# Editing a minibinder against an Arthrobacter pyridoxamine 5'-phosphate oxidase family protein

Our target was a pyridoxamine 5'-phosphate oxidase family protein from Arthrobacter.

The target sequence: MPSSTTQLPADDCWKLFRSADFGRLGVIVESHPEIFPVNYVVDHGSLVFRSAPGTKLDAALANEVVMEVDGFNPDTSVAWSVVARGSAQRMISIDDVLESAMLPLFPWQSGEKNNFVRIVPTIVTGRRFVVPASARRGPGLSDSHRLRIE

The starting minibinder: MKKQRIEEEGYVLDIESEYDEEKGETDVVATFIAPAKKHVRALRKDKKKIKKAIKEAAEDTSENVLVDSFNVERVVGDDGKTYTVLTIIKR

Computed backbone of the complex, before any changes:
């Protein structure tokens, strides 16, 4: 039997977002899609991450963004992916600053820039499916490259 | 240059402020320091007091004071304990 993909209800998507702390931010930079790794937390139905100033931050504030998080449990062979799409806003009021300091979100690199950015989602989607053992190909990735598994 | 320190159970708030004649505004640097294990509780308890102190130091009557930058970091103190340090800059 082929594996099936299950669409996740919103509550399950948020459980999965809360279960992780690392994701991929999708941004439109000068008409091109770009992906950046980010450390994030869930806060009241939104996603918060830290950013340095620069082109990535400017583009995130100017366009709709997406945040994707995925995982795989090798014991159950279950893979999942959740995506939030929405608008990003910089947290710059004193209220925002004090609230952001209560979040468990610290930079993985020290640095001089600490822009907290909140993604307010308009769409949240998620998928879950079982990855068959034959499709996972064991630890020999070099064999996978030669065989092309489609 | 004005300096003030608020000491409460669970945190210290240092505020330095100085009127900038060229801008006609008061510059503020506020530093909140609390043990990392307790900083969320301290902020939750006294968020309004901390906001009020910073707002008064900035001489800003706005309902929603905007900051220019801030930083949140963890620092190991001389006593070996980890502290959360929140620095707020309004210029």

All the structures and changes in binding that follow were predicted by computation, not measured.

## Trial 1: arginine 74 to leucine

Changing arginine 74 to leucine appeared to impair predicted binding relative to the starting design. On the binder's fourth strand, Arg74 had rested against the target's Phe106. Leucine found no lasting partner, and the binder's Val72 also lost touch with the target's Ala101. Arginine can lay its positive charge over an aromatic ring, which may be what leucine failed to replace. The starting design remained the parent, our name for the best design so far.

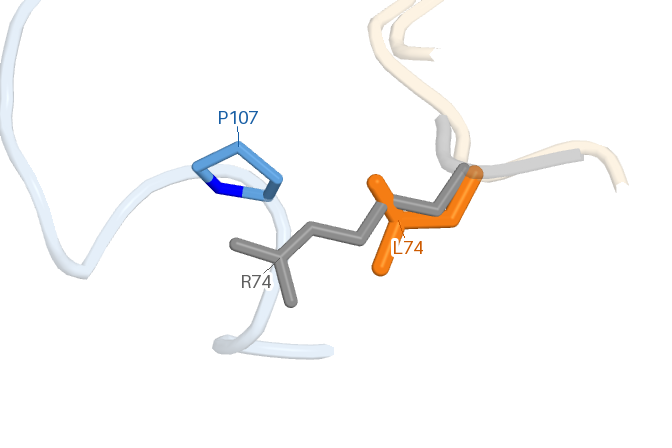
Arginine 74 (gray) to leucine (orange) near the target's Pro107 (blue), with the old binder overlaid on the new pose. Each close-up shows one of several predicted models, with close polar atoms joined by dashes; the discussion ignores those that don't recur across predictions.

## Trial 2: phenylalanine 70 to tyrosine

Following the edit of phenylalanine 70 to tyrosine, the target was predicted to be bound better than by the parent. Phe70, also on the fourth strand, had sat against the target's Val97 and Phe116. Tyrosine kept both contacts, reached the target's Met91, and hydrogen-bonded to the backbone of Met91 and Phe116. The added hydroxyl probably satisfied polar backbone groups while the ring went on covering nonpolar surface. The edit was carried forward.

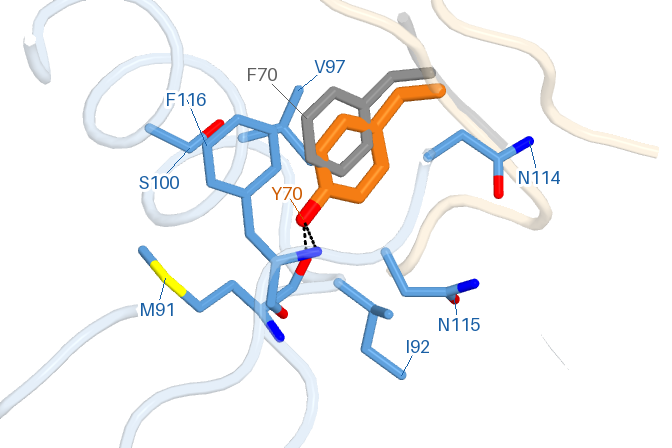
Phenylalanine 70 to tyrosine, among target residues including Met91, Val97 and Phe116.

## Trial 3: aspartate 27 to glutamate, aspartate 46 to asparagine, lysine 47 to arginine, isoleucine 88 to leucine

Four edits came together here: aspartate 27 to glutamate, aspartate 46 to asparagine, lysine 47 to arginine and isoleucine 88 to leucine. Computed binding strength for this variant seemed higher than for the parent.

Binder positions 27 and 46 had no stable contact with the target before or after. On the binder's first helix, Lys47 had lain against the target's Asp95, Leu98 and Glu99, forming a salt bridge with Glu99. Arginine bridged to both acids and hydrogen-bonded to the backbone of Asp95. On the fifth strand, Leu88 only grazed the target's Val97, where isoleucine had packed. Meanwhile, the binder's Val67 reached Val97, and its Leu86 reached the target's Ala101. We could not credit any single edit, and all four passed into the parent.

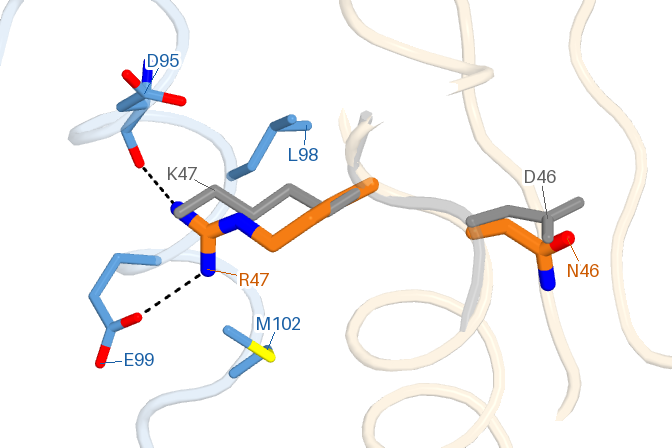
Lysine 47 to arginine and aspartate 46 to asparagine, with the target's Asp95, Leu98, Glu99 and Met102.

## Trial 4: threonine 84 to isoleucine

Changing threonine 84 to isoleucine appeared to improve modelled binding. From the binder's fifth strand, Thr84 had only brushed the target's Ala101, whereas isoleucine settled against the target's Phe106. A larger, wholly nonpolar side chain presumably suited that ring better, while keeping the branched shape that strands favor. Ile84 joined the parent.

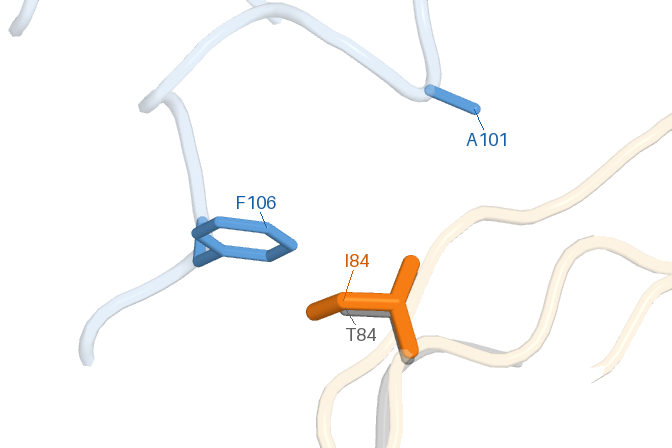
Threonine 84 to isoleucine, beside the target's Ala101 and Phe106.

## Trial 5: lysine 51 to methionine

After the edit of lysine 51 to methionine, the target was expected to be bound better than by the parent. On the binder's helix, Lys51 had touched the target's Ile94 and Asp95, with a salt bridge to the latter. Methionine gave up the bridge, kept both neighbors and added the target's Leu98. Covering this nonpolar patch was apparently worth more than the charge pair.

There were shifts elsewhere too. The binder's Tyr70 gained a backbone hydrogen bond to the target's Asn114 and contact with Asn115. Its Val67 traded the target's Val97 for Ile92, and its Leu86 left the target's Ala101. Met51 was kept.

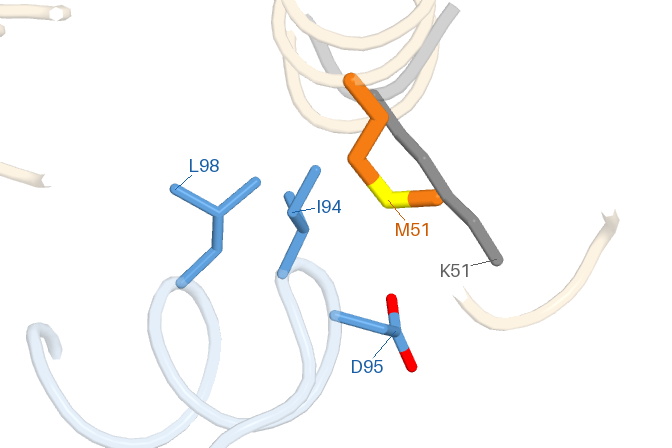
Lysine 51 to methionine, with the target's Ile94, Asp95 and Leu98.

## Trial 6: valine 72 to proline

Predicted binding strength for the valine 72 to proline variant seemed lower than for the parent. Val72, on the fourth strand, had nestled among the target's Ala101, Phe106 and Phe116, its backbone hydrogen-bonded to the target's Arg50. Proline picked up the target's Ser100 but lost Phe106 and the Arg50 bond, and the binder's Tyr70 let go of Asn114 and Asn115. Proline's constrained backbone may have displaced the strand, at a cost that new contacts elsewhere did not repay. The edit was dropped.

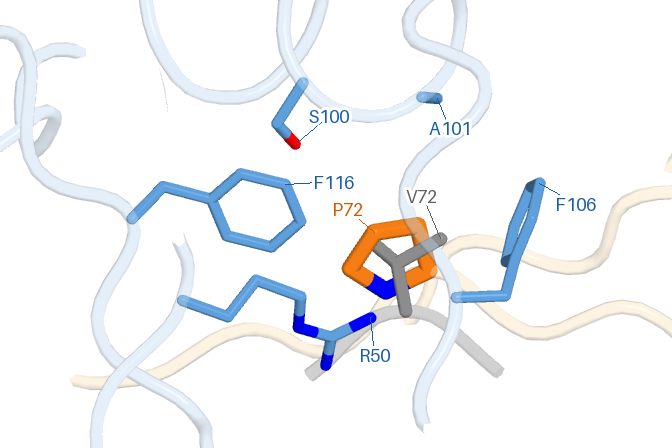
Valine 72 to proline, with the target's Arg50, Ser100, Ala101, Phe106 and Phe116.

## Trial 7: arginine 47 to lysine

Returning arginine 47 to lysine appeared to have essentially no effect on predicted binding. Both side chains formed salt bridges with the target's Asp95 and Glu99, and lysine also touched its Leu98. In this setting, the positive charge seemed to matter more than which residue supplied it. The parent kept Arg47.

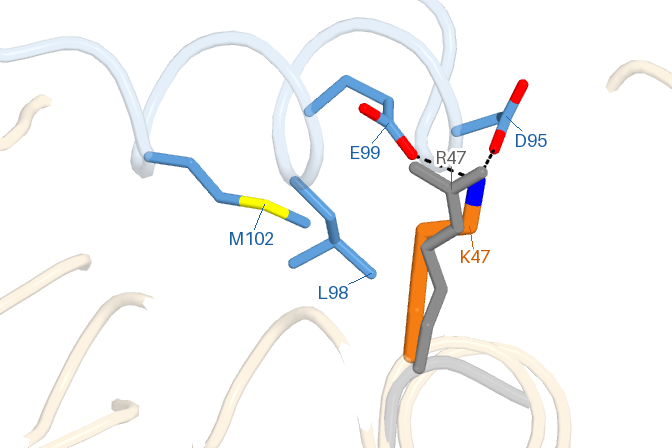
Arginine 47 to lysine, with the target's Asp95, Leu98, Glu99 and Met102.

## Trial 8: tyrosine 70 to glutamine

Following the edit of tyrosine 70 to glutamine, the target was predicted to be bound worse than by the parent. Glutamine still touched the target's Val97 and found a hydrogen bond to its Ser100, but tyrosine's links to Met91, Asn114, Asn115 and Phe116 were gone. Taken with the phenylalanine result, this suggested that the site favored both a ring and a polar tip. Tyr70 stayed.

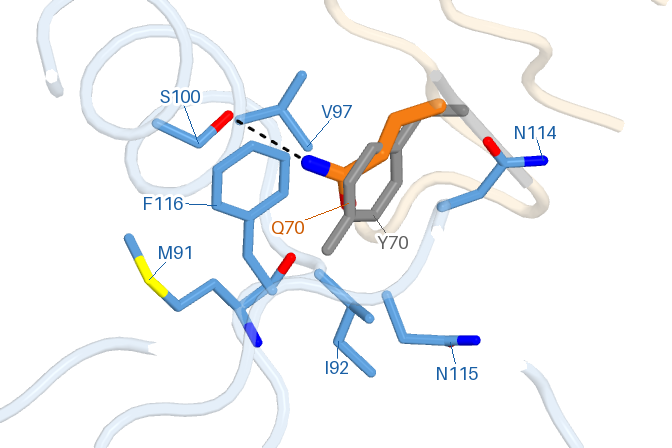
Tyrosine 70 to glutamine, among target residues including Met91, Val97, Ser100 and Phe116.

## Trial 9: valine 40 to leucine, leucine 66 to isoleucine, valine 72 to isoleucine, glutamate 73 to aspartate

This trial combined valine 40 to leucine, leucine 66 to isoleucine, valine 72 to isoleucine and glutamate 73 to aspartate. Modelled binding strength seemed far lower than for the parent.

Binder position 40 still met the target's Met102, and position 66 still met its Ile92 and Ser93. Asp73 engaged the target's Ser110 and the backbone of Gly111, which glutamate had only skimmed. Ile72 kept valine's packing partners but, like proline, added Ser100 and lost the bond to the target's Arg50. The binder's Tyr70 and Asn71 both lost their hold on the target's Asn114. The fourth strand may have shifted, though we could not say which edit was responsible. None was kept.

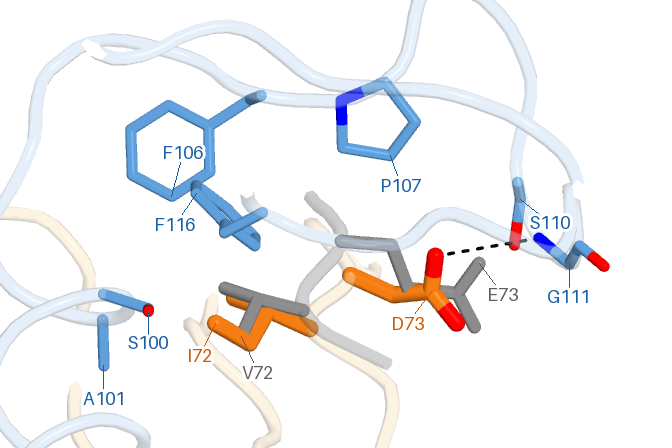
Valine 72 to isoleucine and glutamate 73 to aspartate, near target residues including Ser100, Phe106, Ser110 and Gly111.

## Trial 10: leucine 66 to valine

Changing leucine 66 to valine appeared to leave computed binding about where it was. In this binder loop, leucine had touched the target's Ile92 and Ser93, while valine reached only Ile92. Perhaps that mattered little because the flanking Val65 and Val67 held the target through backbone hydrogen bonds. The parent kept Leu66.

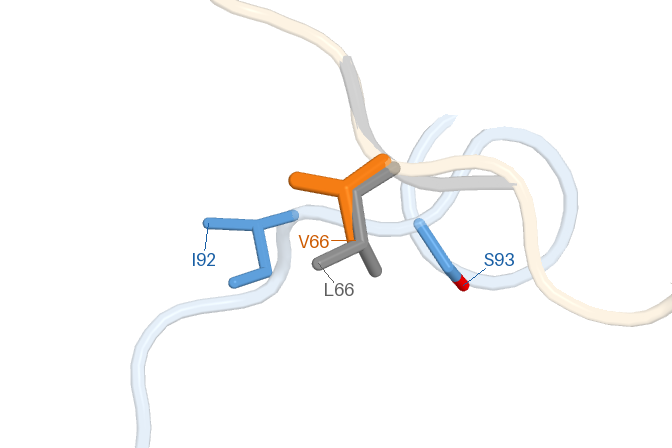
Leucine 66 to valine, beside the target's Ile92 and Ser93.

## Trial 11: alanine 36 to valine, methionine 51 to lysine, glutamate 73 to aspartate, lysine 81 to asparagine

After the edits of alanine 36 to valine, methionine 51 to lysine, glutamate 73 to aspartate and lysine 81 to asparagine, the target was expected to be bound worse than by the parent. Binder positions 36 and 81 made no lasting contact either way, and Asp73 merely brushed the target's Phe106. Lys51 regained its salt bridge to the target's Asp95 but lost Leu98, and the binder's Tyr70 again released Asn114 and Asn115. That looked like trial 5 in reverse, although the other edits may have contributed. The parent was unchanged.

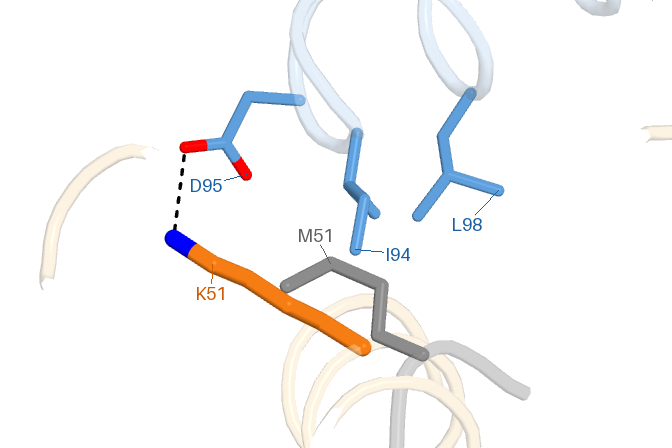
Methionine 51 to lysine, with the target's Ile94, Asp95 and Leu98.

## Trial 12: leucine 66 to serine, valine 67 to isoleucine, glutamate 73 to tyrosine, leucine 86 to phenylalanine

Here we had leucine 66 to serine, valine 67 to isoleucine, glutamate 73 to tyrosine and leucine 86 to phenylalanine. Predicted binding strength seemed far below the parent's.

Ser66 scarcely reached the target's Ile92 and Ser93. Ile67 kept its backbone bond to Ile92, but its side chain traded that residue for the target's Val97. Tyr73 met the target's Ser110, and Phe86 extended beyond Val97 to Leu98 and Ala101. Meanwhile, the binder's Val65 stopped packing against the target's Ile94, and its Tyr70 lost the Met91 packing and the Asn114 bond. Less bulk in one place and more in others may have unsettled the fit. All four edits were dropped.

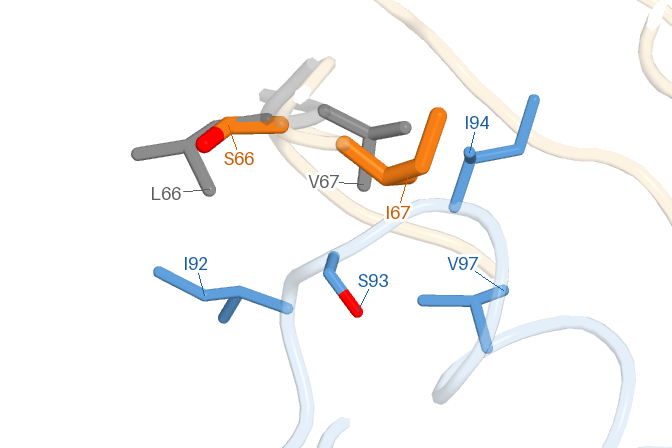
Valine 67 to isoleucine and leucine 66 to serine, with the target's Ile92, Ser93, Ile94 and Val97.

## Trial 13: arginine 44 to lysine

Changing arginine 44 to lysine appeared to make no real difference to modelled binding. From the binder's helix, lysine leaned on the target's Met102, which arginine had only grazed, but the closer contact brought no evident benefit. Arg44 stayed.

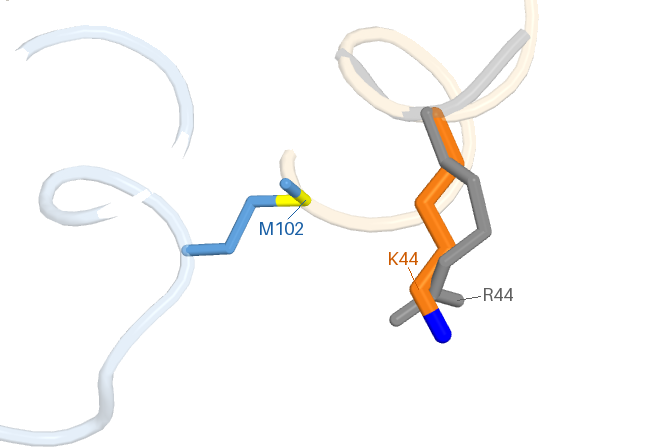
Arginine 44 to lysine, beside the target's Met102.

## Trial 14: arginine 74 to glutamate

Following the edit of arginine 74 to glutamate, the target was predicted to be bound far worse than by the parent. Glutamate lay against the target's Phe106, as arginine had. The binder gained some packing elsewhere, while its Tyr70 lost the links to Asn114 and Asn115. These contacts hardly explained so large a drop. The reversed charge plausibly did, since a carboxylate is a poor partner for the face of an aromatic ring. The edit was discarded.

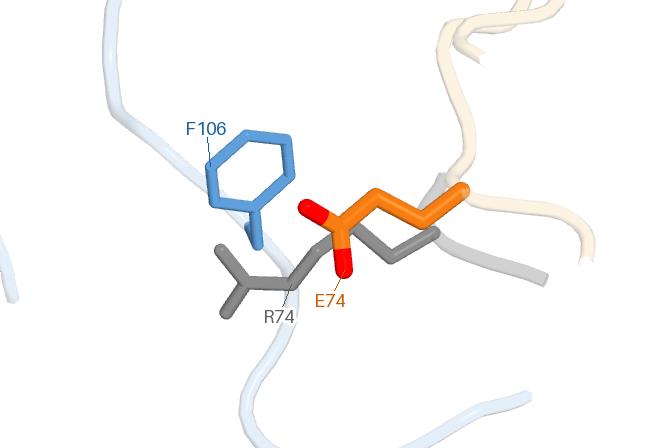
Arginine 74 to glutamate, beside the target's Phe106.

## Trial 15: arginine 74 to leucine

Computed binding strength for the arginine 74 to leucine variant, now made from the current parent, seemed lower than for that parent. This time leucine did keep arginine's contact with the target's Phe106, so lost packing could not be the whole story. The simplest inference covering both leucine and glutamate was that this position favored a positive charge. Arg74 stayed.

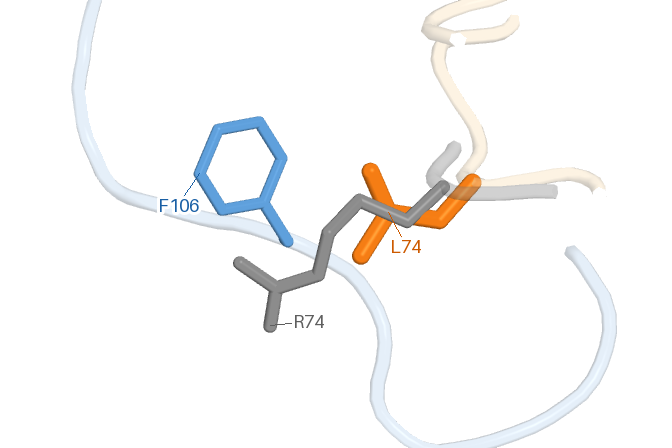
Arginine 74 to leucine, beside the target's Phe106.

## The resulting design and what the predictions favored

The best design overall came from trial 5, and it was predicted to bind far better than the start, with a confidently modelled interface. Its new residues were Glu27, Asn46, Arg47, Met51, Tyr70, Ile84 and Leu88.

Its sequence: MKKQRIEEEGYVLDIESEYDEEKGETEVVATFIAPAKKHVRALRKNRKKIMKAIKEAAEDTSENVLVDSYNVERVVGDDGKTYIVLTLIKR

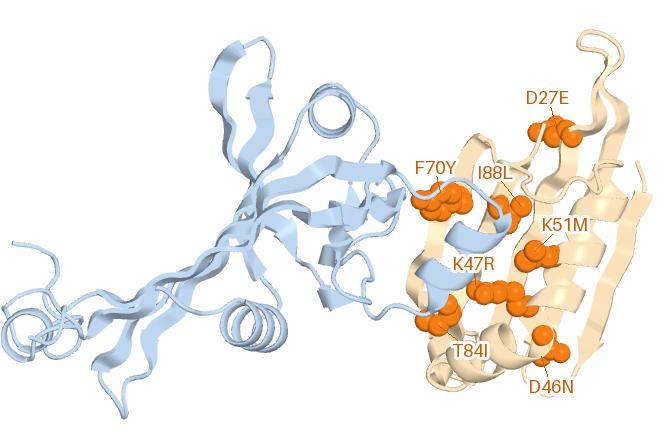
The whole final complex, with the target in pale blue, the binder in pale orange and the side chains that differ from the start as orange spheres.

So what did this target want? Along its helix, the predictions favored nonpolar cover for Ile94, Leu98, Ala101 and Met102, supplied by the binder's Val40, Leu43, Ile50, Met51 and Ile54. Methionine did better than lysine at binder position 51, while either arginine or lysine at 47 served the target's Asp95 and Glu99. In the binder's loop, Val65 and Val67 paired with the target's backbone, and leucine or valine would do between them.

On the binder's strands, the predictions favored tyrosine at 70 for packing and hydrogen bonds together, valine at 72 with its backbone bonded to the target's Arg50, and arginine at 74 and isoleucine at 84 against the target's Phe106. They argued against glutamine at 70, proline at 72, and leucine or especially glutamate at 74. They also counseled against buying new contacts at the expense of the hydrogen bonds along that fourth strand.